A phenylalanine on a helical face of a CHAD domain-containing protein from Ignavibacteria marks the site addressed here. Isoleucines and a tyrosine extend this hydrophobic surface, and charged side chains border it. The binder is a nanobody (VHH). All structures and outcomes come from a computational model, and none is measured.

Target sequence: MANKKFKIPGLNVNSKYKSAAPFVLREKVRQIYKEIDKFFIDDSTENLHSLRIAFRRFRYVMEVFKECIEPSLFKEIYNQTKKLQDLIGEGRDLDVMEIKIGLLENKLKKKIPDYIYQNISEEKIKIRRFIKTELINFIIDKNINRTFLNK

Starting nanobody: EVQLVESGGGLVQPGRSLTLSCAASGFSFRIYVMGWYRQAPGKQRELVAAILDEFAAYADSVKGRFTISRDNAKNSIYLQMNSLRPEDTALYYCAINLNTVARFVSQEGATYWGQGTQVTVSS

Predicted structure:
Amino acid sequence: MANKKFKIPGLNVNSKYKSAAPFVLREKVRQIYKEIDKFFIDDSTENLHSLRIAFRRFRYVMEVFKECIEPSLFKEIYNQTKKLQDLIGEGRDLDVMEIKIGLLENKLKKKIPDYIYQNISEEKIKIRRFIKTELINFIIDKNINRTFLNK
Amino acid sequence: EVQLVESGGGLVQPGRSLTLSCAASGFSFRIYVMGWYRQAPGKQRELVAAILDEFAAYADSVKGRFTISRDNAKNSIYLQMNSLRPEDTALYYCAINLNTVARFVSQEGATYWGQGTQVTVSS
């Protein structure tokens, strides 16, 4: 029981697995780029969340098709996208913190000092600027474009 | 109509600096990606730098030496090129994509190009 390997349906069809990889991976990268465009138009909490989901889905698909990607290229792209997903998550955490502080203020009927809200607002702006810079670096990366977008 | 006019190219010695300018018209480029490509003789055109809003990214070969910037009041972008090397010799193109950031990088779709400005770095 502990030593049995799980078999995933479709893994025994190696040619279908390998032939599907470029199509699925390319589609997930295109979805990331769509969400990046949306985020540069409107860096709302909703679009930041959608952007994080797109990166998470891409990394999951990379894991599924790991054996279809050159190991050194996989490591580089996977780590780069993980760093981006984590950075986007920090922005999401600030949005959630602001909401939670507002809810706490209302629940306790105590006013939270204005400088706390100002500090959170400043950090939200800073993190969004940093996220946008790293997103442009992601877009310009030759490895991603040559691997997934070029035919 | 979209128009891109480059200027500022020239002949310079290695280690010197040069600033390229690109004046743009016929659109609002706040949303659109703009940037610089270069093409050396016998080589493929390559992306040098891109800017979207205030956010810039660079090819590895120019990081730390080149800076792209934007002046929305003049509808212009600039490329400050410091510590120039002979391998920076190329025809430099200003470019814009009106659709998506991904198309700017892939050069597919509705990308508009300037006529180019020559940069030559030699002793």

Numbering is sequential along each chain and follows no antibody scheme. Residues belong to the nanobody unless labelled as the target's. In the starting model, CDR2 covers target F40 and I136, CDR3 meets target Y33, D37 and I139, and framework L47 rests on target I140.

## Trial 1

With A57->P/Y58->F/V101->I, predicted affinity falls relative to the start. In CDR2, A57 originally fits against target I136, N137 and I140, with Y58 at the margin. In CDR3, V101 contacts target I139 and hydrogen bonds through its backbone to target D37. Proline may distort CDR2, or isoleucine may crowd the hydrogen bond, but the variant has no reliable pose and the replacements cannot be separated. The start remains the running best.

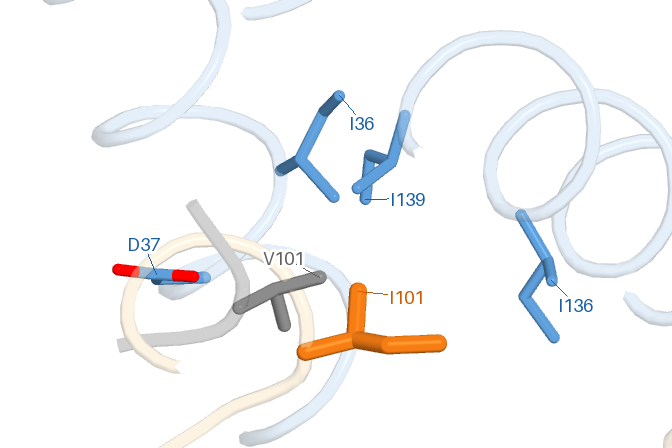
V101->I beside target I36, D37, I136 and I139, with the old side chain gray, the new one orange and target residues blue. Dashes in these pictures mark polar contacts in a single prediction; a bond that most other predictions lack is treated as absent in the text.

## Trial 2

A57->N leaves computed binding about level. The asparagine exchanges alanine's packing for contact with target T133 and hydrogen bonds to the T133 backbone and target N137. The nanobody shifts, bringing V33 onto target I139 and I140 and N99 onto target Y33, while V101 loses its hold on target D37 and I139. Gains and losses appear to cancel, and A57 is kept.

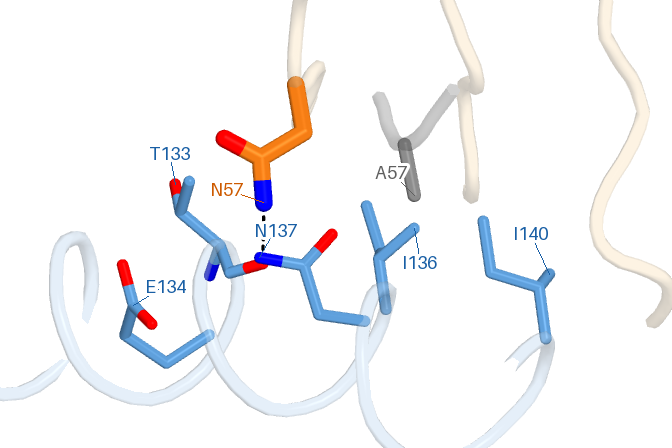
A57->N with target T133, I136, N137 and I140.

## Trial 3

E54->N/A56->V/S106->T is inferior by the score and is not carried forward. E54 of CDR2 forms a salt bridge with target R129 in the running best, whereas A56 and CDR3 residue S106 only graze the target. Neutral asparagine cannot preserve that charge pair. This is a plausible cause, although the replacements come together and the model cannot place the variant with confidence.

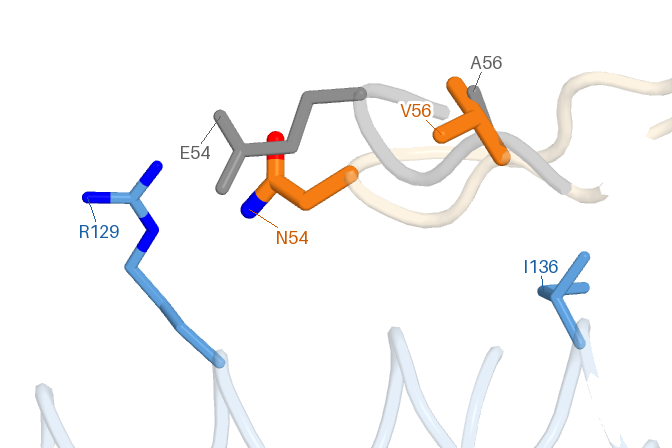
E54->N/A56->V laid onto the earlier design's pose, near target R129 and I136.

## Trial 4

Predicted affinity decreases with V105->L alone. The CDR3 valine lies against target I139, and the leucine variant finds no dependable binding mode. Both side chains are hydrophobic, so shape is the likelier problem: leucine is longer and branches farther from the backbone. Valine stays.

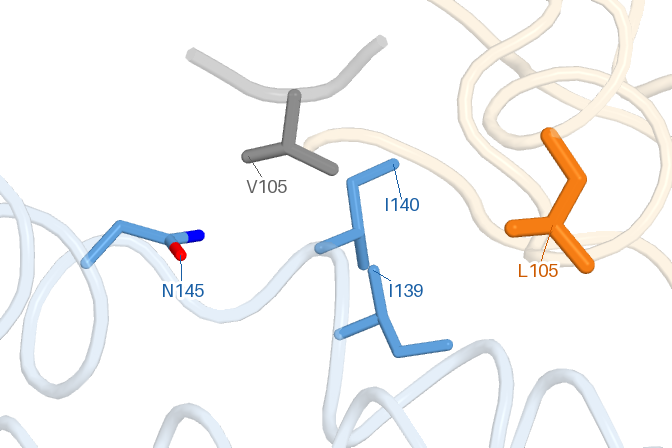
V105->L superimposed on the earlier design's pose, with target I139, I140 and N145.

## Trial 5

Computed binding goes down for L52->Y/F55->Y/Y58->F, and the running best is unchanged. L52 and F55 of CDR2 share target F40, with L52 also reaching target I136 and F55 lying along target R129 and K132. The tyrosines would bring hydroxyl groups into this largely nonpolar packing, along with extra bulk at position 52. Either could interfere, but the new contacts are uncertain.

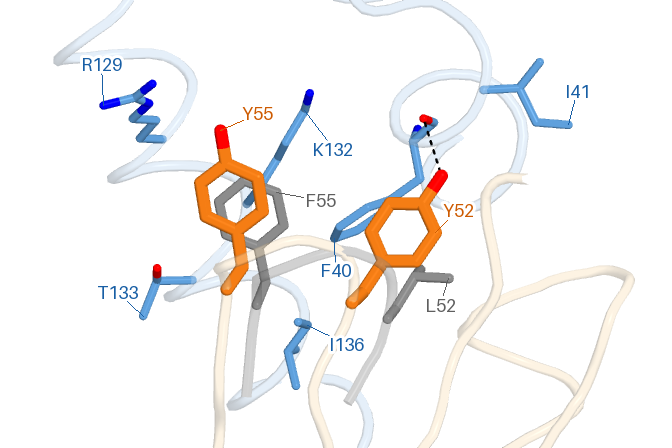
L52->Y/F55->Y among target F40, R129, K132 and I136.

## Trial 6

L52->Y/Y58->L/S106->K lowers predicted affinity and is set aside. No trustworthy pose emerges. Of the original residues, only L52 is well engaged, against target F40 and I136. Tyrosine at 52 is common to this trial and the previous one, which suggests that its ring fits poorly, though neither trial isolates it.

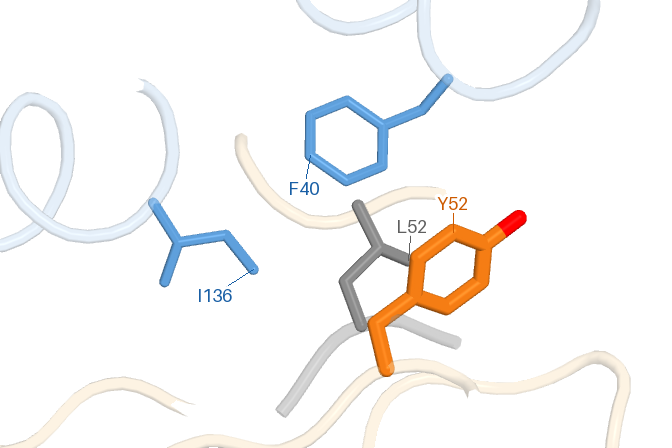
L52->Y facing target F40 and I136.

## Trial 7

Predicted affinity rises with L52->I, which becomes the running best. Isoleucine keeps the contact with target F40, while the contact with target I136 is absent from this model. The contacts therefore do not explain the gain. Branching closer to the backbone may steady this part of CDR2 without changing side-chain size or hydrophobicity.

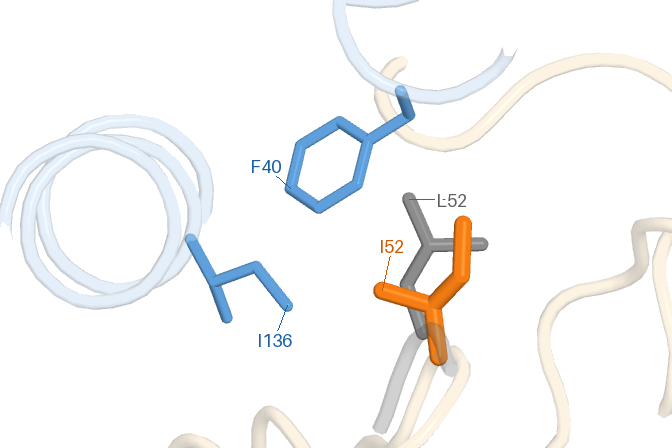
L52->I next to target F40 and I136.

## Trial 8

I31->M/F55->W/V105->M sends computed binding sharply down and is discarded. In the running best, I31 of CDR1 meets target I41, F55 sits among target F40, R129 and K132, and V105 touches target I139 and I140. The replacements remain hydrophobic but reshape packing in every CDR, and the variant cannot be placed reliably. No single replacement can be blamed from this trial.

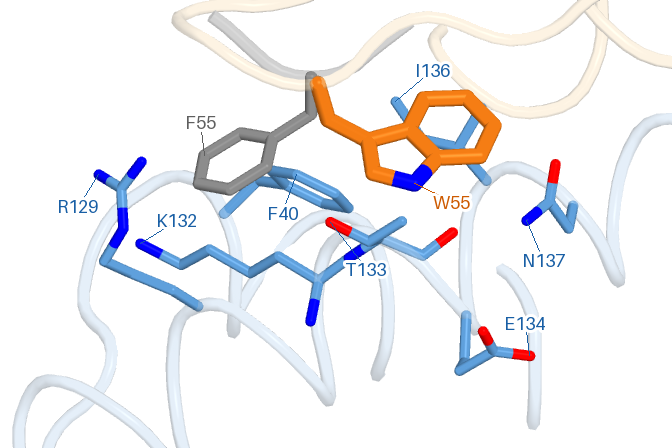
F55->W laid onto the earlier design's pose, near target F40, R129, K132 and T133.

## Trial 9

With S106->R, predicted affinity falls steeply, so serine is retained. S106 has no stable target contact in the running best, and the variant's pose is unresolved. A long, positive side chain may crowd the edge of the interface, or be repelled by basic residues such as target R30. Even a position with no contact to lose can evidently be sensitive.

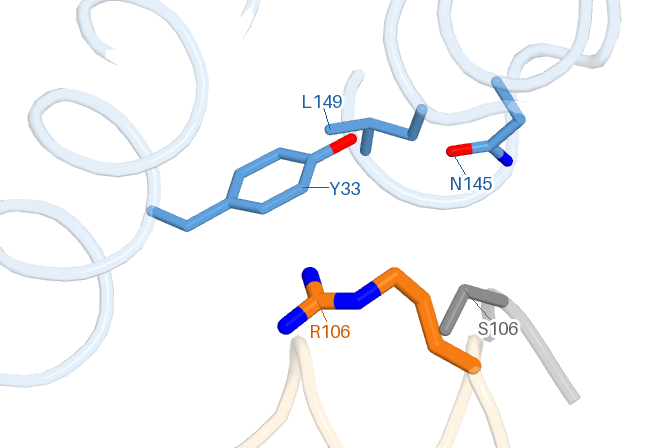
S106->R with target Y33, N145 and L149.

## Trial 10

I31->F/I52->L/S106->K is far inferior by the score and is dropped. It alters the side chains resting on target I41 and F40, and yields no credible pose. Restoring leucine undoes the gain of trial 7, and lysine again puts positive charge at 106. Both probably contribute, while the effect of phenylalanine at 31 is unknown.

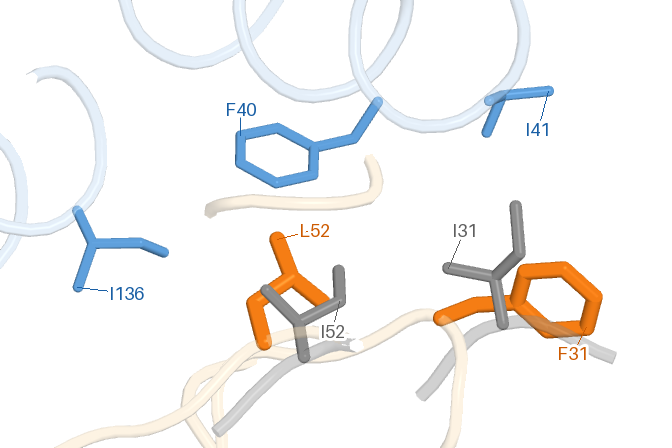
I31->F/I52->L beside target F40, I41 and I136.

## Trial 11

Predicted affinity decreases greatly for F55->Q/Y58->F/T100->V, and the running best stands. Glutamine removes the ring that lies against target F40, R129 and K132. Valine removes a hydroxyl from CDR3 next to target D37, whereas Y58 only brushes target I140. Loss of the ring is a reasonable explanation, but neither a reliable pose nor a single replacement confirms it.

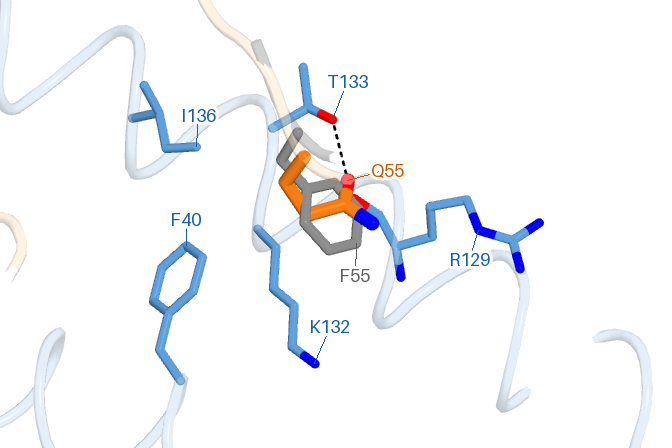
F55->Q among target F40, R129, K132 and I136.

## Trial 12

I52->Q causes a large fall in predicted affinity. A polar amide takes the place of the hydrocarbon touching target F40, and the model no longer settles on a binding mode. Glutamine would probably shed water here without finding compensating hydrogen bonds. Isoleucine is kept, and the variants at 52 together suggest a preference for a compact aliphatic side chain.

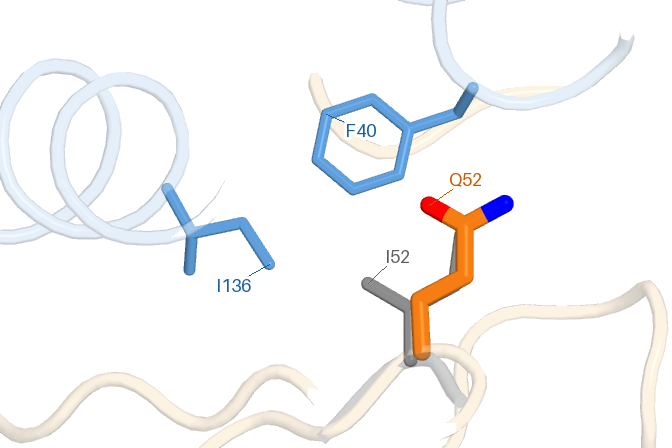
I52->Q opposite target F40 and I136.

## Trial 13

Computed binding goes far down with F55->W alone, so phenylalanine remains. The variant's contacts cannot be assigned with confidence, but the space between target F40, R129 and K132 may be too tight for an indole. Aromatic character alone seems insufficient. This replacement could by itself account for the loss in trial 8.

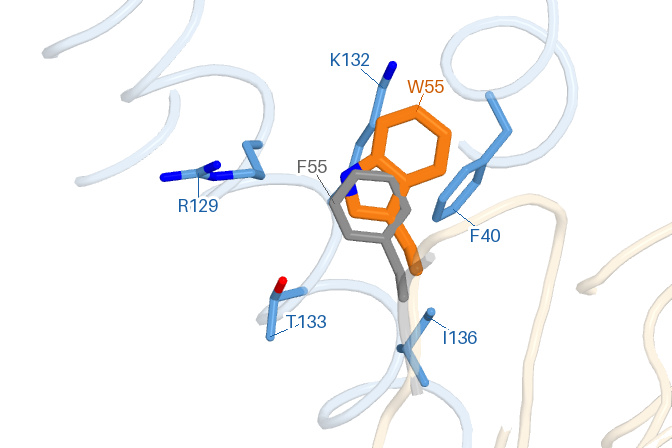
F55->W with target F40, R129, K132, T133 and I136.

## Trial 14

A56->T decreases predicted affinity and is not adopted. A56 of CDR2 skims target I136 and N137, and threonine retains only the light touch on I136. Framework E46 gains a salt bridge with target K142, so the contacts offer no clear reason for the decline. A branched side chain may suit the local backbone less well.

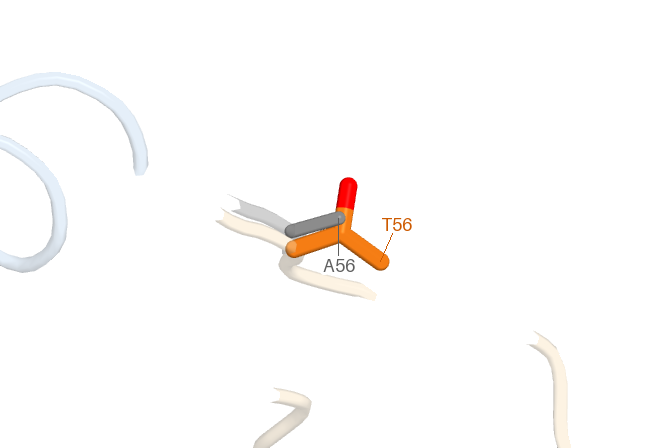
A56->T, with no target residue close enough to be drawn.

## Trial 15

Predicted affinity increases greatly with R103->E, giving a new running best. Neither side chain at this CDR3 position contacts the target persistently. The contact changes lie in CDR1, where Y32 now hydrogen bonds to target D37 and lies against target D37 and F40, while I31 leaves target I41.

The effect thus appears indirect. Reversing the charge may alter the conformation of CDR3 or ease repulsion from basic target residues. The latter reading would also fit the loss seen with arginine at 106.

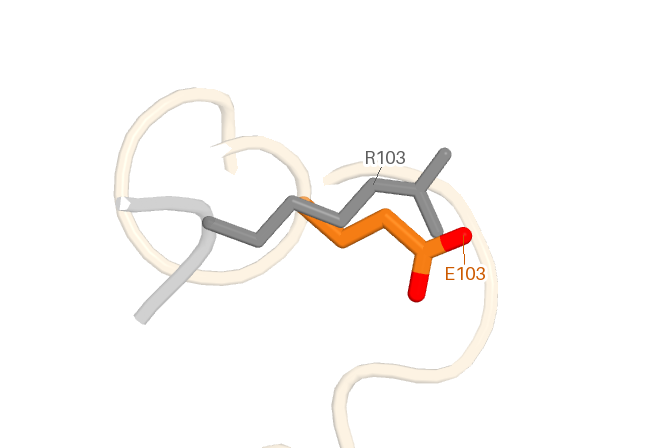
R103->E, with no target residue within drawing distance.

## Trial 16

V33->I/M34->A/A110->G is superior by the score, and all three replacements enter the running best. None of the original residues has a lasting target contact. Afterwards, I33 in CDR1 just reaches target I139, while its neighbour A34 and G110 in CDR3 remain unengaged. Elsewhere, E108 gains a salt bridge with target R30 and V105 loses contact with target N145. A small rearrangement of CDR3 could underlie the gain, but no individual replacement can be credited.

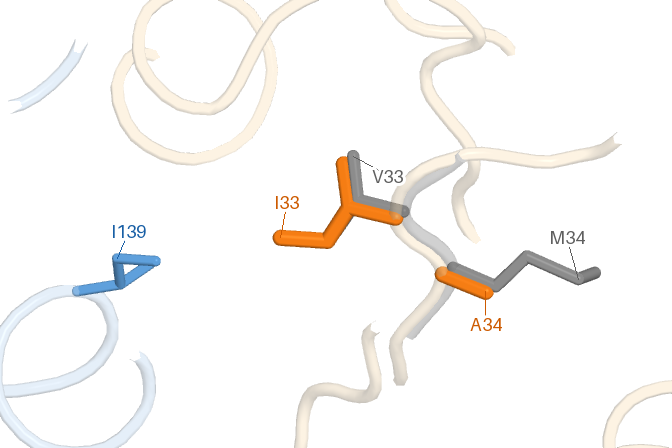
V33->I/M34->A near target I139.

## Trial 17

Predicted affinity is essentially unchanged by Y32->L/T100->N/A102->E, which is not carried forward. Leucine still touches target D37 but gives up tyrosine's hydrogen bond and its contact with target F40, which F55 also loses. Position 100 stays marginal. E102 keeps alanine's contact with target Y33, reaches target L149 and forms a salt bridge with target R30, while E108 loses its own bridge to that arginine. V105 regains target N145. Added CDR3 contacts may offset the poorer coverage of target F40.

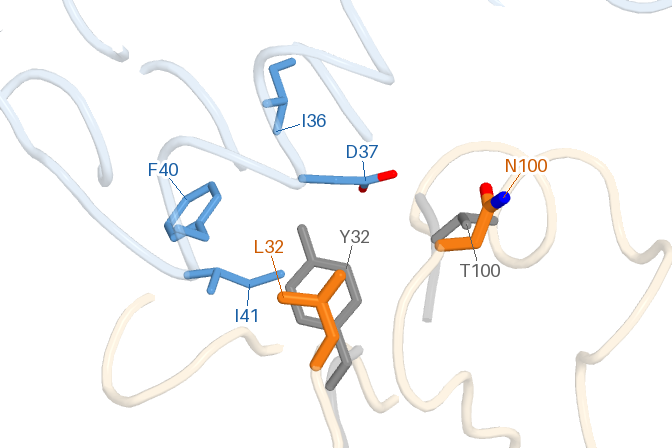
Y32->L/T100->N beside target I36, D37, F40 and I41.

## Trial 18

With V105->I, computed binding holds about steady, and valine is retained. Isoleucine stays on target I139 and trades target Y33 for target N145, while E46 picks up a salt bridge with target K142. Set against the loss with leucine in trial 4, this suggests that branching near the backbone suits position 105, although the two trials begin from different designs.

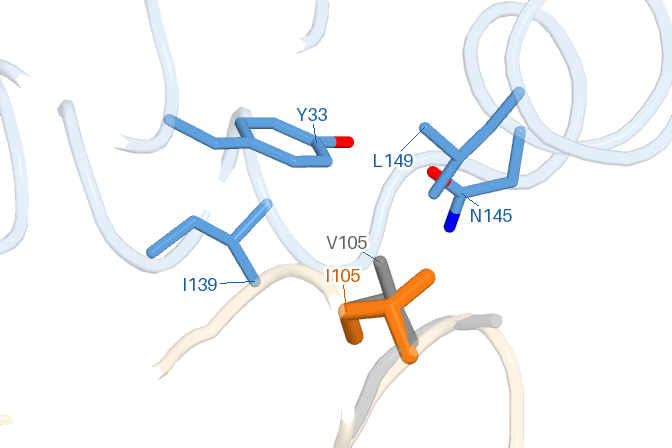
V105->I with target Y33, I139, N145 and L149.

## The resulting design and the site's preferences

The best design overall is that of trial 16. It carries V33->I/M34->A/L52->I/R103->E/A110->G, its interface is modelled with confidence, and its predicted affinity is far above that of the start.

Final nanobody: EVQLVESGGGLVQPGRSLTLSCAASGFSFRIYIAGWYRQAPGKQRELVAAIIDEFAAYADSVKGRFTISRDNAKNSIYLQMNSLRPEDTALYYCAINLNTVAEFVSQEGGTYWGQGTQVTVSS

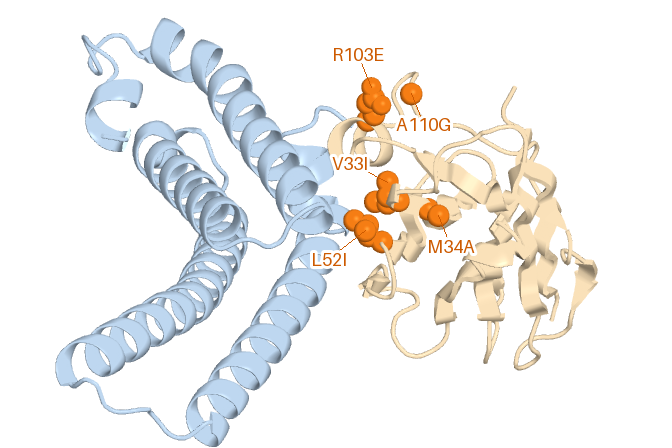
The whole final complex, with the target pale blue, the nanobody pale orange and side chains that differ from the start shown as orange spheres.

The predictions favor closely fitted hydrophobic packing around target F40. Isoleucine is the best residue tried at 52 and phenylalanine at 55, while tyrosine at 32 both covers that ring and hydrogen bonds to target D37. Along target I136, I139 and I140, the interface uses modest nonpolar side chains: L47, A57, V101 and valine or isoleucine at 105. V101 also offers its backbone to target D37, and A102 meets target Y33. Asparagine at 57 is tolerated with a shifted pose.

Around this core, the predictions favor acidic residues, with E54 paired to target R129, a CDR3 glutamate paired to target R30, and glutamate over arginine at 103 despite its lack of steady contact. They argue against glutamine at 52, tryptophan at 55, threonine at 56, leucine at 105 and arginine at 106. Tyrosine at 52 and lysine at 106 also look best avoided, although that evidence comes only from combined replacements.